The target is an archaeal signal recognition particle 19 kDa protein (SRP19) from a Candidatus Bathyarchaeota archaeon, part of the particle that directs newly made proteins to the membrane. The site considered here spans a group of strands and a neighbouring loop, and mixes aromatic, aliphatic and basic side chains. The binder is a nanobody of 124 residues, numbered sequentially along its chain instead of by an antibody scheme. All structures are computed, and the effect of each mutation is inferred from those predictions, not measured.

Target sequence: MKLKNRVIVWLVYLDSKRSRRSGRRLPRDIAVDNPKLEELIEAAKKLNLNPEAYPNKAYPRSWWDETGYIIVDKKWPKQELLKKLAEEIAKIRIDKSKMISR

Starting nanobody sequence: EVQLVESGGGLVQPGGSLRLSCAASGRTFSTFSTGWYRQAPGKGRELVAGITNDGGSTGYADSVKGRFTISRDNAKNTLYLQMNSLRPEDTAVYYCAFIEFNYGELHPSRKYYWGQGTLVTVSS

A model of the two together, with the target as the first chain:
């Protein structure tokens, strides 16, 4: 088996506007401003992580927001995985800015 | 297994204030995230405000931000909603909710426990 386990990635893990108590797990300067689940899915696909998305789920520390999570292949330690996902979202935003904004 | 009793509803004029309480019994209150929902006649139940089990984070519906304050007292097993600057559109049955999260698997789930509700009427 090339991949041995799967890991849950809550969208809030990557959100620079949230406190760590509310779920953020990256430093704010690496995290993403107001991330969207669709961006996280796209980032995971680009990194070949075989994402499964669950959009109507809420992180317990912010249970009033159904921001969702994905389940992905754990190709890296979890902290590195989160950093790579955040960086890929940033790249996606830059690429879309070049294509949409004129 | 858990019992929730709301109180504090009633008739109030626009611009007035009410404080709702939700008393919990039967299980450890401090293990639950909790919140207030409301249901106006002919409408679905909507979230008003939420709070974490330790009180460290809160969230509000846009329609009540700045007017309503959720709080909890874990020593008294009580959830509160302070409602200020009440408007006719706040008229609804208000329900407290306790939320139990299950994390033992990749597909986390949650279970809701509901009170019977308390009616709030805002009318001149």
């Amino acid at each position: 088996m090339k991949l041995k386990n799967r890991v849950i990635v809550w969208l809030v893990y990557l959100d620079s506007k949230r406190s760590r108590r509310s779920g953020r797990r990256l430093p704010r300067d690496i995290a993403v401003d107001n991330p969207k689940l669709e961006e996280l899915i796209e980032a995971a696909k680009k990194l070949n992580l075989n994402p499964e998305a669950y959009p109507n789920k809420a992180y317990p520390r912010s249970w009033w927001d159904e921001t969702g999570y994905i389940i992905v292949d754990k190709k890296w330690p979890k902290q590195e995985l989160l950093k790579k996902l955040a960086e890929e979202i940033a790249k996606i935003r830059i690429d879309k800015s070049k294509m949409i904004s004129r | 297994e858990v019992q929730l009793v709301e109180s504090g509803g009633g008739l109030v004029q626009p611009g007035g204030s009410l404080r709702l309480s939700c008393a919990a019994s039967g299980r450890t209150f401090s293990t639950f995230s909790t919140g207030w929902y409301r249901q106006a006649p002919g409408k679905g139940r909507e979230l008003v405000a939420g709070i974490t089990n330790d009180g460290g984070s809160t969230g509000y519906a846009d329609s009540v931000k700045g007017r309503f304050t959720i709080s909890r007292d874990n020593a008294k097993n009580t959830l509160y909603l302070q409602m200020n600057s009440l408007r006719p559109e706040d008229t609804a049955v208000y329900y407290c909710a306790f939320i139990e999260f299950n994390y033992g698997e990749l597909h986390p789930s949650r279970k809701y426990y509901w009170g019977q509700g308390t009616l709030v009427t805002v009318s001149s």

In the starting model, binder Ser33, Tyr37, Leu47, Ile99 and Phe101 surround target Trp63, and the backbone of binder Ile51 hydrogen-bonds to it. In CDR2, Thr52 lies against target Arg61 and Trp64, while Asp54 forms salt bridges with target Arg21 and Arg61. CDR3 reaches the target's strands through Leu106 and Pro108. Each variant is built on the best design so far and compared with it. All mutations are in the binder.

## Variant 1: positions 59 and 104

With p.Gly59Trp and p.Gly104Asp, the modelled interface improves. Gly59 in CDR2 only grazes target Trp64, whereas the new tryptophan packs against it. Position 104 in CDR3 has no stable target contact as either residue. Elsewhere, binder Tyr37 and Arg110 lose their contacts with target Trp63. The added aromatic packing is a plausible source of the gain, although the pair is not separated. Both mutations are carried forward.

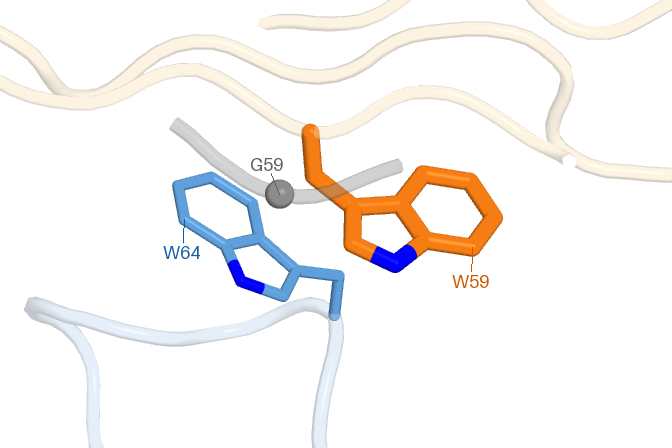
The binder mutation p.Gly59Trp beside target Trp64, with the old side chain in gray, the new one in orange and target residues in blue. In every panel, a dashed line is a polar contact in that particular model; a bond that most other predictions lack is treated as absent in the text.

## Variant 2: positions 33 and 35

The pair p.Ser33Lys and p.Gly35Asp ranks much worse. In CDR1, Ser33 rests against target Trp63 and Gly35 lies at its edge. The variant has no reliable binding pose, so its contacts are unknown. Two charged groups probably suit the close surroundings of an indole ring poorly, since burying a charge costs it its water. Neither mutation is kept.

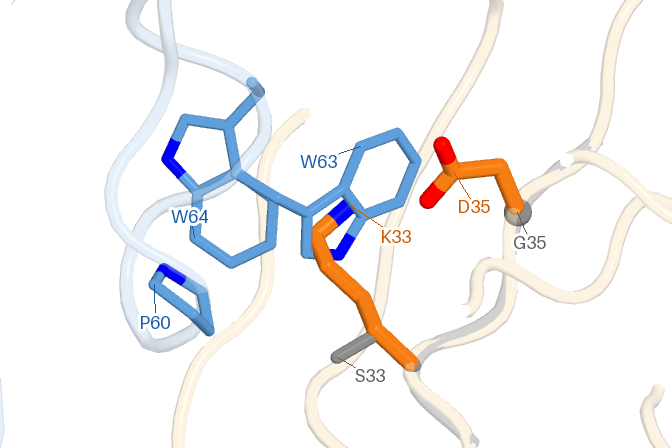
The mutations p.Ser33Lys and p.Gly35Asp, laid onto the earlier design's pose near target Pro60, Trp63 and Trp64.

## Variant 3: positions 52 and 106

Combining p.Thr52Trp with p.Leu106Tyr is predicted to diminish binding sharply. Thr52 in CDR2 contacts target Arg61 and Trp64, and Leu106 in CDR3 contacts target Arg6, Val7 and Ile71. With large rings at both positions, the nanobody cannot be placed with confidence. Crowding of surfaces that already fit is a reasonable inference, though either mutation could be responsible. Both are discarded.

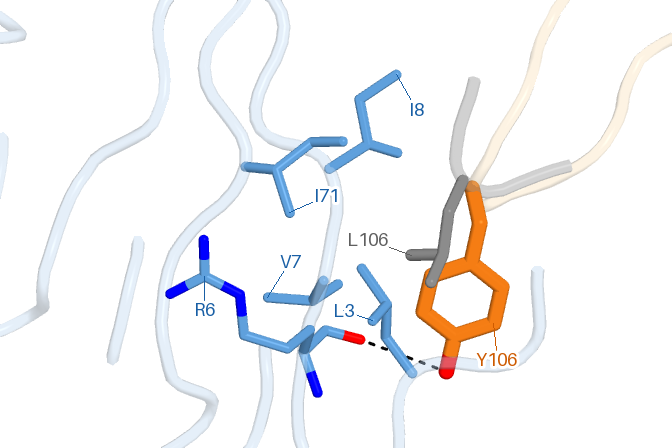
The mutation p.Leu106Tyr, shown with target Leu3, Arg6, Val7, Ile8 and Ile71.

## Variant 4: positions 54 and 59

Predicted affinity is much lower with p.Asp54Ser and p.Trp59Leu. Serine lacks the negative charge that lets Asp54 pair with target Arg21 and Arg61, and leucine offers target Trp64 less surface than Trp59 does. No dependable pose emerges. The loss of charge pairing, aromatic packing or both may explain the decline, and the best design so far stands.

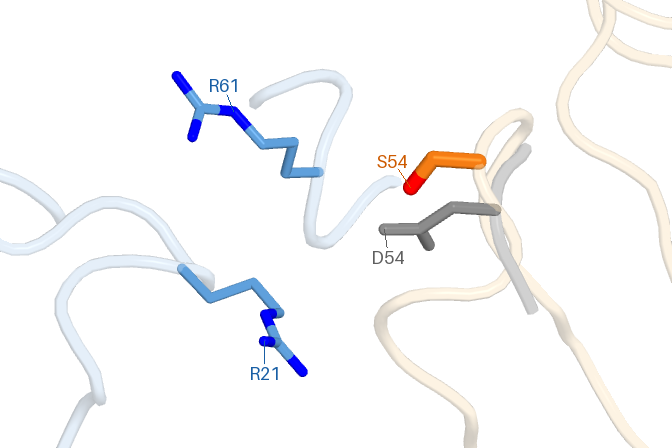
The mutation p.Asp54Ser beside target Arg21 and Arg61.

## Variant 5: positions 33 and 50

The modelled interface deteriorates severely under p.Ser33Arg and p.Gly50Asp. Ser33 contacts target Trp63, while Gly50 in CDR2 lightly brushes both Trp63 and Trp64. The variant's placement is uncertain. As in variant 2, a long basic residue and an aspartate arrive together beside the target's tryptophans, where there may be neither room nor solvent for them. The pair is dropped.

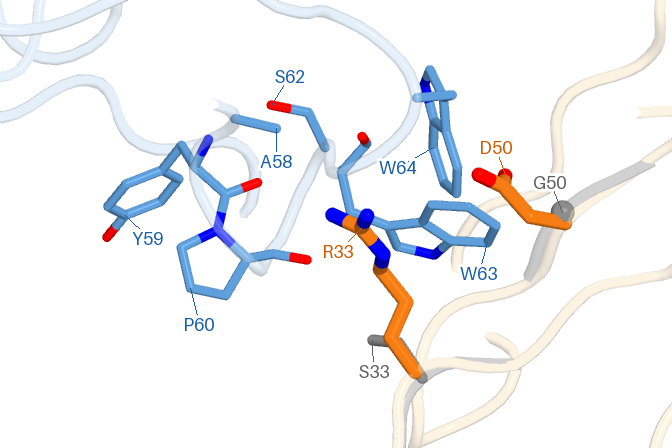
The mutations p.Ser33Arg and p.Gly50Asp, superimposed on the earlier design's pose with target Pro60, Trp63 and Trp64.

## Variant 6: positions 101 and 103

A variant carrying p.Phe101Gln and p.Tyr103Phe ranks worse. Both original CDR3 residues lie against target Pro60, and Phe101 also reaches target Trp63. The prediction yields no trustworthy pose. Exchanging a nonpolar ring for an amide is a larger chemical change than removing a hydroxyl, which makes position 101 the likelier cause, without proving it. Neither change is retained.

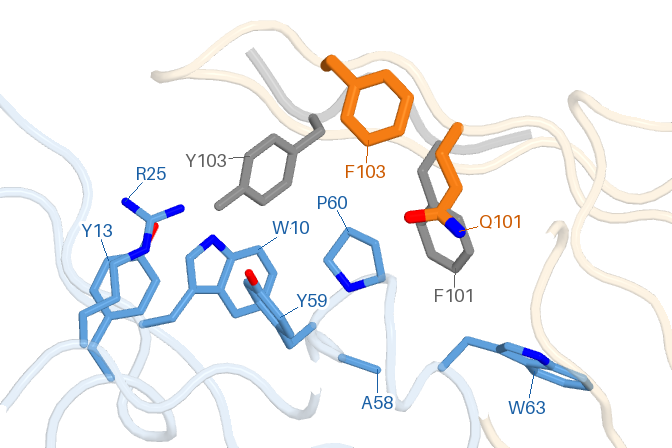
The mutations p.Tyr103Phe and p.Phe101Gln among target residues including Trp10, Pro60 and Trp63.

## Variant 7: positions 50 and 103

Together, p.Gly50Thr and p.Tyr103Asn are predicted to be very harmful. Threonine adds a branched side chain where Gly50 skirts target Trp63 and Trp64, and asparagine replaces the ring that meets target Pro60. The model settles on no clear arrangement. Because threonine is neutral, the result hints that size alone may be a problem at position 50, although the second mutation clouds that reading. Both are set aside.

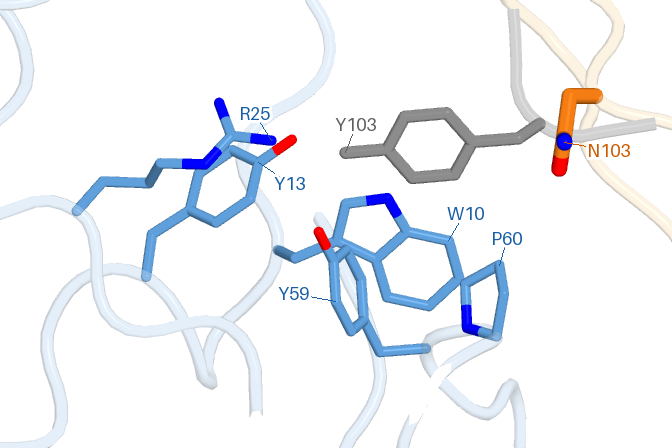
The mutation p.Tyr103Asn, with target Trp10, Tyr59 and Pro60 among the residues drawn.

## Variant 8: positions 101 and 108

With p.Phe101Leu and p.Pro108Val, predicted affinity is lower. Leu101 keeps the phenylalanine's contact with target Pro60 but no longer reaches Trp63. Val108 still meets target Trp10 and Tyr69, loses the proline's contact with Ile8, and gains backbone hydrogen bonds to target Lys57 and Tyr69. Binder Leu106 exchanges target Arg6 for Leu3, and binder Arg110 regains its hydrogen bond to the Trp63 backbone. The new bonds apparently fail to compensate for the lost nonpolar packing, and the variant is not adopted.

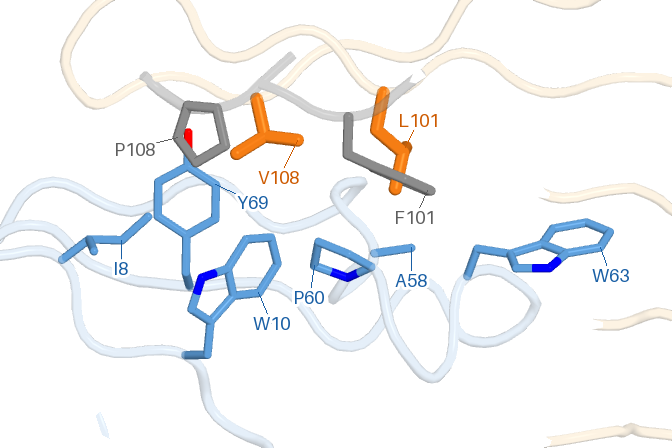
The mutations p.Pro108Val and p.Phe101Leu, shown with target Ile8, Trp10, Pro60, Trp63 and Tyr69.

## Variant 9: positions 52 and 106

Introducing p.Thr52Phe and p.Leu106Phe makes the modelled interface deteriorate. Rings again replace the threonine beside target Arg61 and Trp64 and the leucine beside target Arg6, Val7 and Ile71, and again no convincing pose results. The penalty is smaller than with the bulkier pair in variant 3, which is consistent with limited space at one or both positions. Thr52 and Leu106 remain.

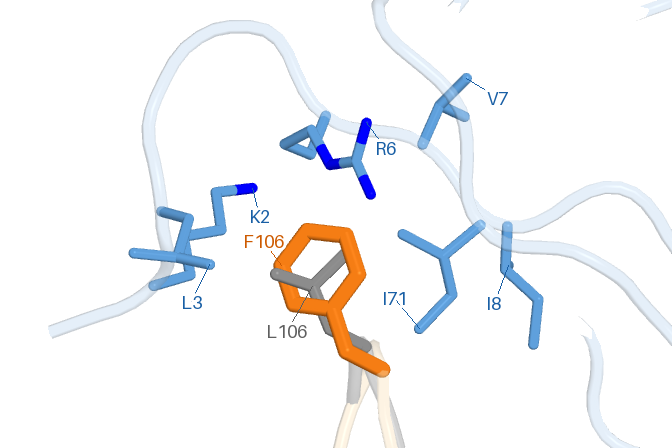
The mutation p.Leu106Phe near target Arg6, Val7, Ile8 and Ile71.

## Variant 10: positions 34 and 52

The mutations p.Thr34Trp and p.Thr52Ile are jointly predicted to be harmful. Thr34 in CDR1 has only marginal contact with target Trp63, so a tryptophan there might disturb the nanobody's own packing. Isoleucine keeps the branching of Thr52 but puts a larger, nonpolar group beside target Arg61 and Trp64. Without a reliable pose these explanations remain open, and neither mutation is kept.

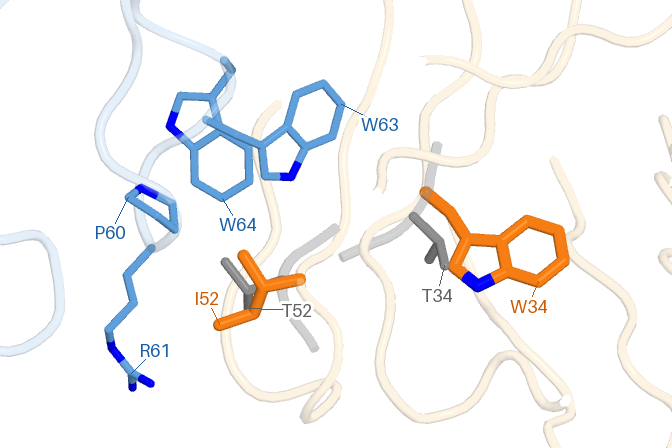
The mutations p.Thr52Ile and p.Thr34Trp, drawn with target Pro60, Arg61, Trp63 and Trp64.

## Variant 11: positions 50 and 53

The combination of p.Gly50Asp and p.Asn53Ser ranks far worse. In the best design so far, Asn53 in CDR2 makes no persistent target contact, whereas Gly50 borders target Trp63 and Trp64. The variant's position on the target is unresolved. This is the third large decline involving a side chain at position 50, each with a different partner mutation, which strengthens the inference that glycine leaves needed room. The pair is rejected.

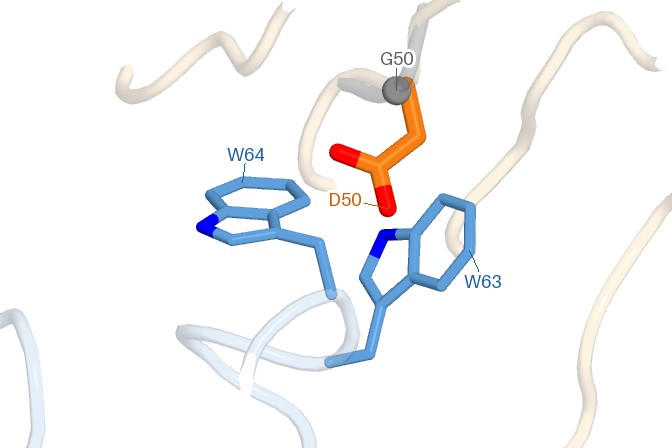
The mutation p.Gly50Asp, laid onto the earlier design's pose beside target Trp63 and Trp64.

## Variant 12: positions 103 and 106

Pairing p.Tyr103Asp with p.Leu106Tyr is predicted to diminish binding. An acid replaces the ring against target Pro60, and a ring replaces the leucine against target Arg6, Val7 and Ile71. No pose is predicted with confidence. All three variants with an aromatic residue at position 106 fare worse, suggesting that this patch prefers leucine's shape, although the aspartate may also contribute. Nothing is carried forward.

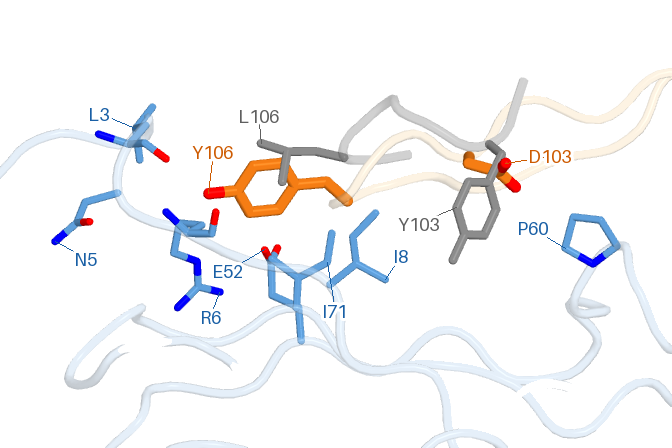
The mutations p.Leu106Tyr and p.Tyr103Asp, placed on the earlier design's pose near target Arg6, Ile8, Pro60 and Ile71.

## Variant 13: positions 34 and 112

With p.Thr34Ser and p.Tyr112Asp, the design ranks better. Ser34 only grazes target Trp63, as the threonine does, and position 112 in CDR3 has no lasting target contact before or after. The contacts therefore do not explain the gain. Both mutations join the best design so far.

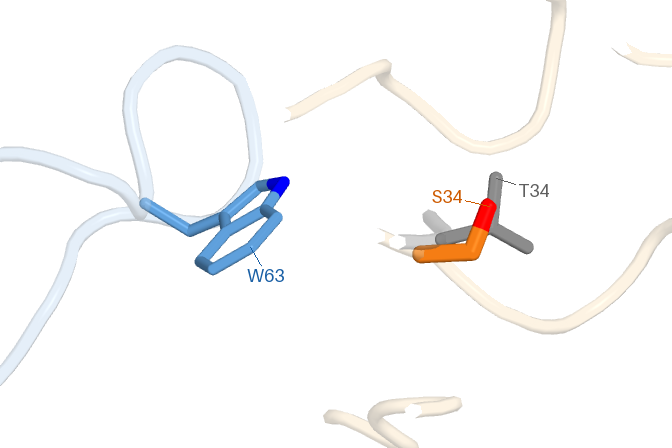
The mutation p.Thr34Ser near target Trp63.

## Variant 14: positions 56 and 101

Predicted affinity falls with p.Gly56His and p.Phe101Ile. In CDR2, His56 packs against target Arg21, which the glycine scarcely reaches. Ile101, like leucine earlier, retains target Pro60 but loses Trp63, and binder Arg110 loses its salt bridge with target Glu66. The repeated loss of the Trp63 contact suggests that an aliphatic side chain cannot span both residues as phenylalanine does. The variant is not retained.

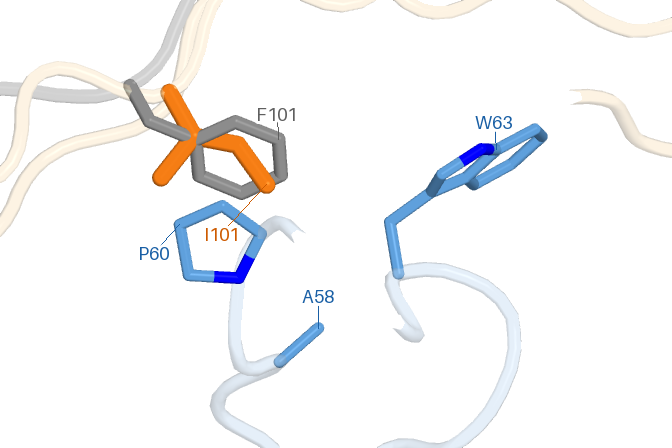
The mutation p.Phe101Ile, shown with target Ala58, Pro60 and Trp63.

## Variant 15: positions 35 and 103

Under p.Gly35Val and p.Tyr103His, the modelled interface deteriorates greatly. Gly35 lies at the edge of target Trp63, and Tyr103 at this stage contacts both target Trp10 and Pro60. The variant has no credible pose. Nonpolar valine, like aspartate in variant 2, accompanies a large decline, so position 35 may simply lack space for a side chain, though the histidine cannot be excluded. Both mutations are dropped.

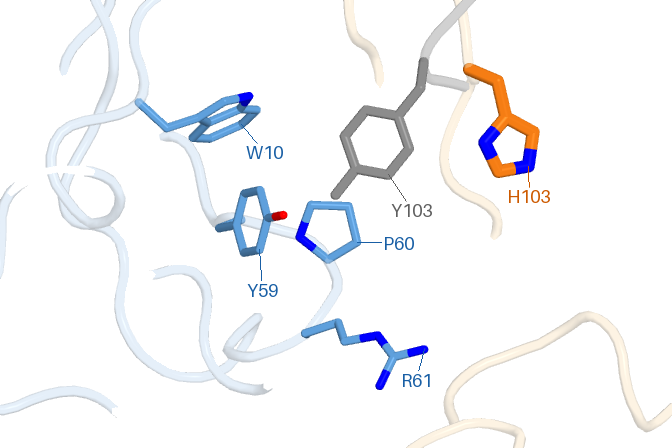
The mutation p.Tyr103His with target Trp10, Tyr59, Pro60 and Arg61.

## Variant 16: positions 33, 56 and 103

The three mutations p.Ser33His, p.Gly56His and p.Tyr103Gly are together predicted to boost binding. His33 keeps the serine's contact with target Trp63 and adds Pro60. His56 both packs against target Arg21 and hydrogen-bonds to it. Gly103 gives up the tyrosine's contacts with target Trp10 and Pro60. Elsewhere, binder Tyr37 returns to target Trp63 and binder Leu106 gains target Ile8, while the salt bridge from binder Arg110 to target Glu66 disappears.

The flat, largely neutral ring of His33 may take over at Pro60 from Tyr103, although no single mutation can be credited. His56 and the loss of that salt bridge also occur in variant 14, which points to Ile101 as the likelier liability there. All three mutations are carried forward.

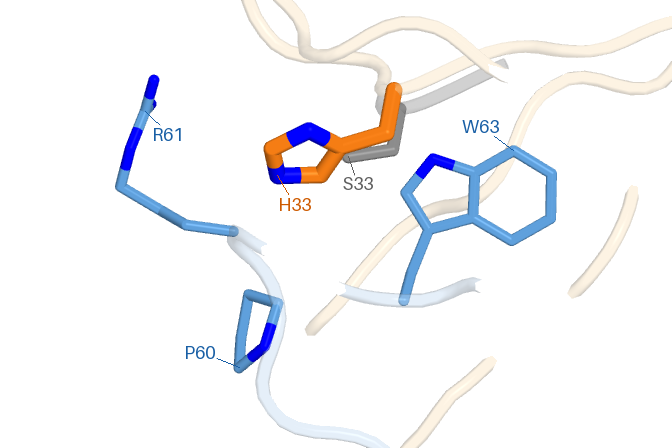
The mutation p.Ser33His beside target Pro60, Arg61 and Trp63.

## Variant 17: positions 50, 56 and 108

A variant with p.Gly50Met, p.His56Trp and p.Pro108Trp ranks much worse. It adds bulk beside target Trp63 and Trp64, replaces the histidine bonded to target Arg21, and puts an indole where Pro108 fits against target Ile8, Trp10 and Tyr69. No reliable pose remains. Crowding is plausible at any of the three positions, and agrees with the earlier results at position 50. None is kept.

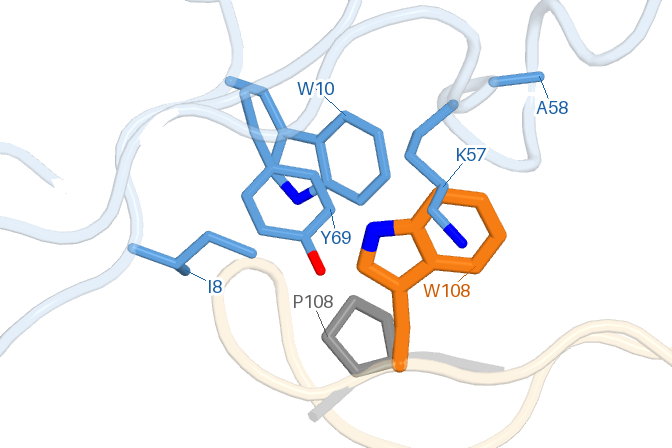
The mutation p.Pro108Trp, laid onto the earlier design's pose near target Ile8, Trp10 and Tyr69.

## The resulting design and the target's preferences

The best design overall is variant 16, which ranks far better than the start and has a confidently predicted interface. It carries p.Ser33His, p.Thr34Ser, p.Gly56His, p.Gly59Trp, p.Tyr103Gly, p.Gly104Asp and p.Tyr112Asp.

Final nanobody sequence: EVQLVESGGGLVQPGGSLRLSCAASGRTFSTFHSGWYRQAPGKGRELVAGITNDGHSTWYADSVKGRFTISRDNAKNTLYLQMNSLRPEDTAVYYCAFIEFNGDELHPSRKDYWGQGTLVTVSS

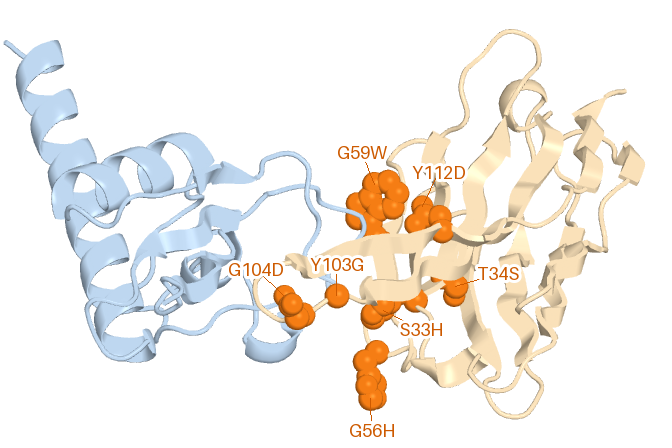
The whole final complex, with the target in pale blue, the binder in pale orange and side chains that differ from the start as orange spheres.

Because mutations are always tested in groups, preferences at single positions remain inferences. The predictions favor a binder that encloses target Trp63 with Tyr37, Leu47 and Ile99, hydrogen-bonds to it through the Ile51 backbone, and bridges it to target Pro60 with the rings of His33 and Phe101. At target Trp64 they favor an aromatic residue at binder position 59 and a compact threonine at 52. Target Arg21 and Arg61 suit an acidic residue at 54, supported by hydrogen bonds from His56 and Asn53, respectively. On the target's strands, compact nonpolar residues fare best: binder Leu106 against Arg6, Val7, Ile8 and Ile71, and binder Pro108 against Ile8, Trp10 and Tyr69. The tyrosine at binder position 103 is dispensable, at least alongside His33 and His56.

The predictions argue against replacing binder Gly35 or Gly50, placing long basic residues at 33, enlarging 34, 52, 106 or 108, removing the charge at 54, or giving up the aromatic ring at 101.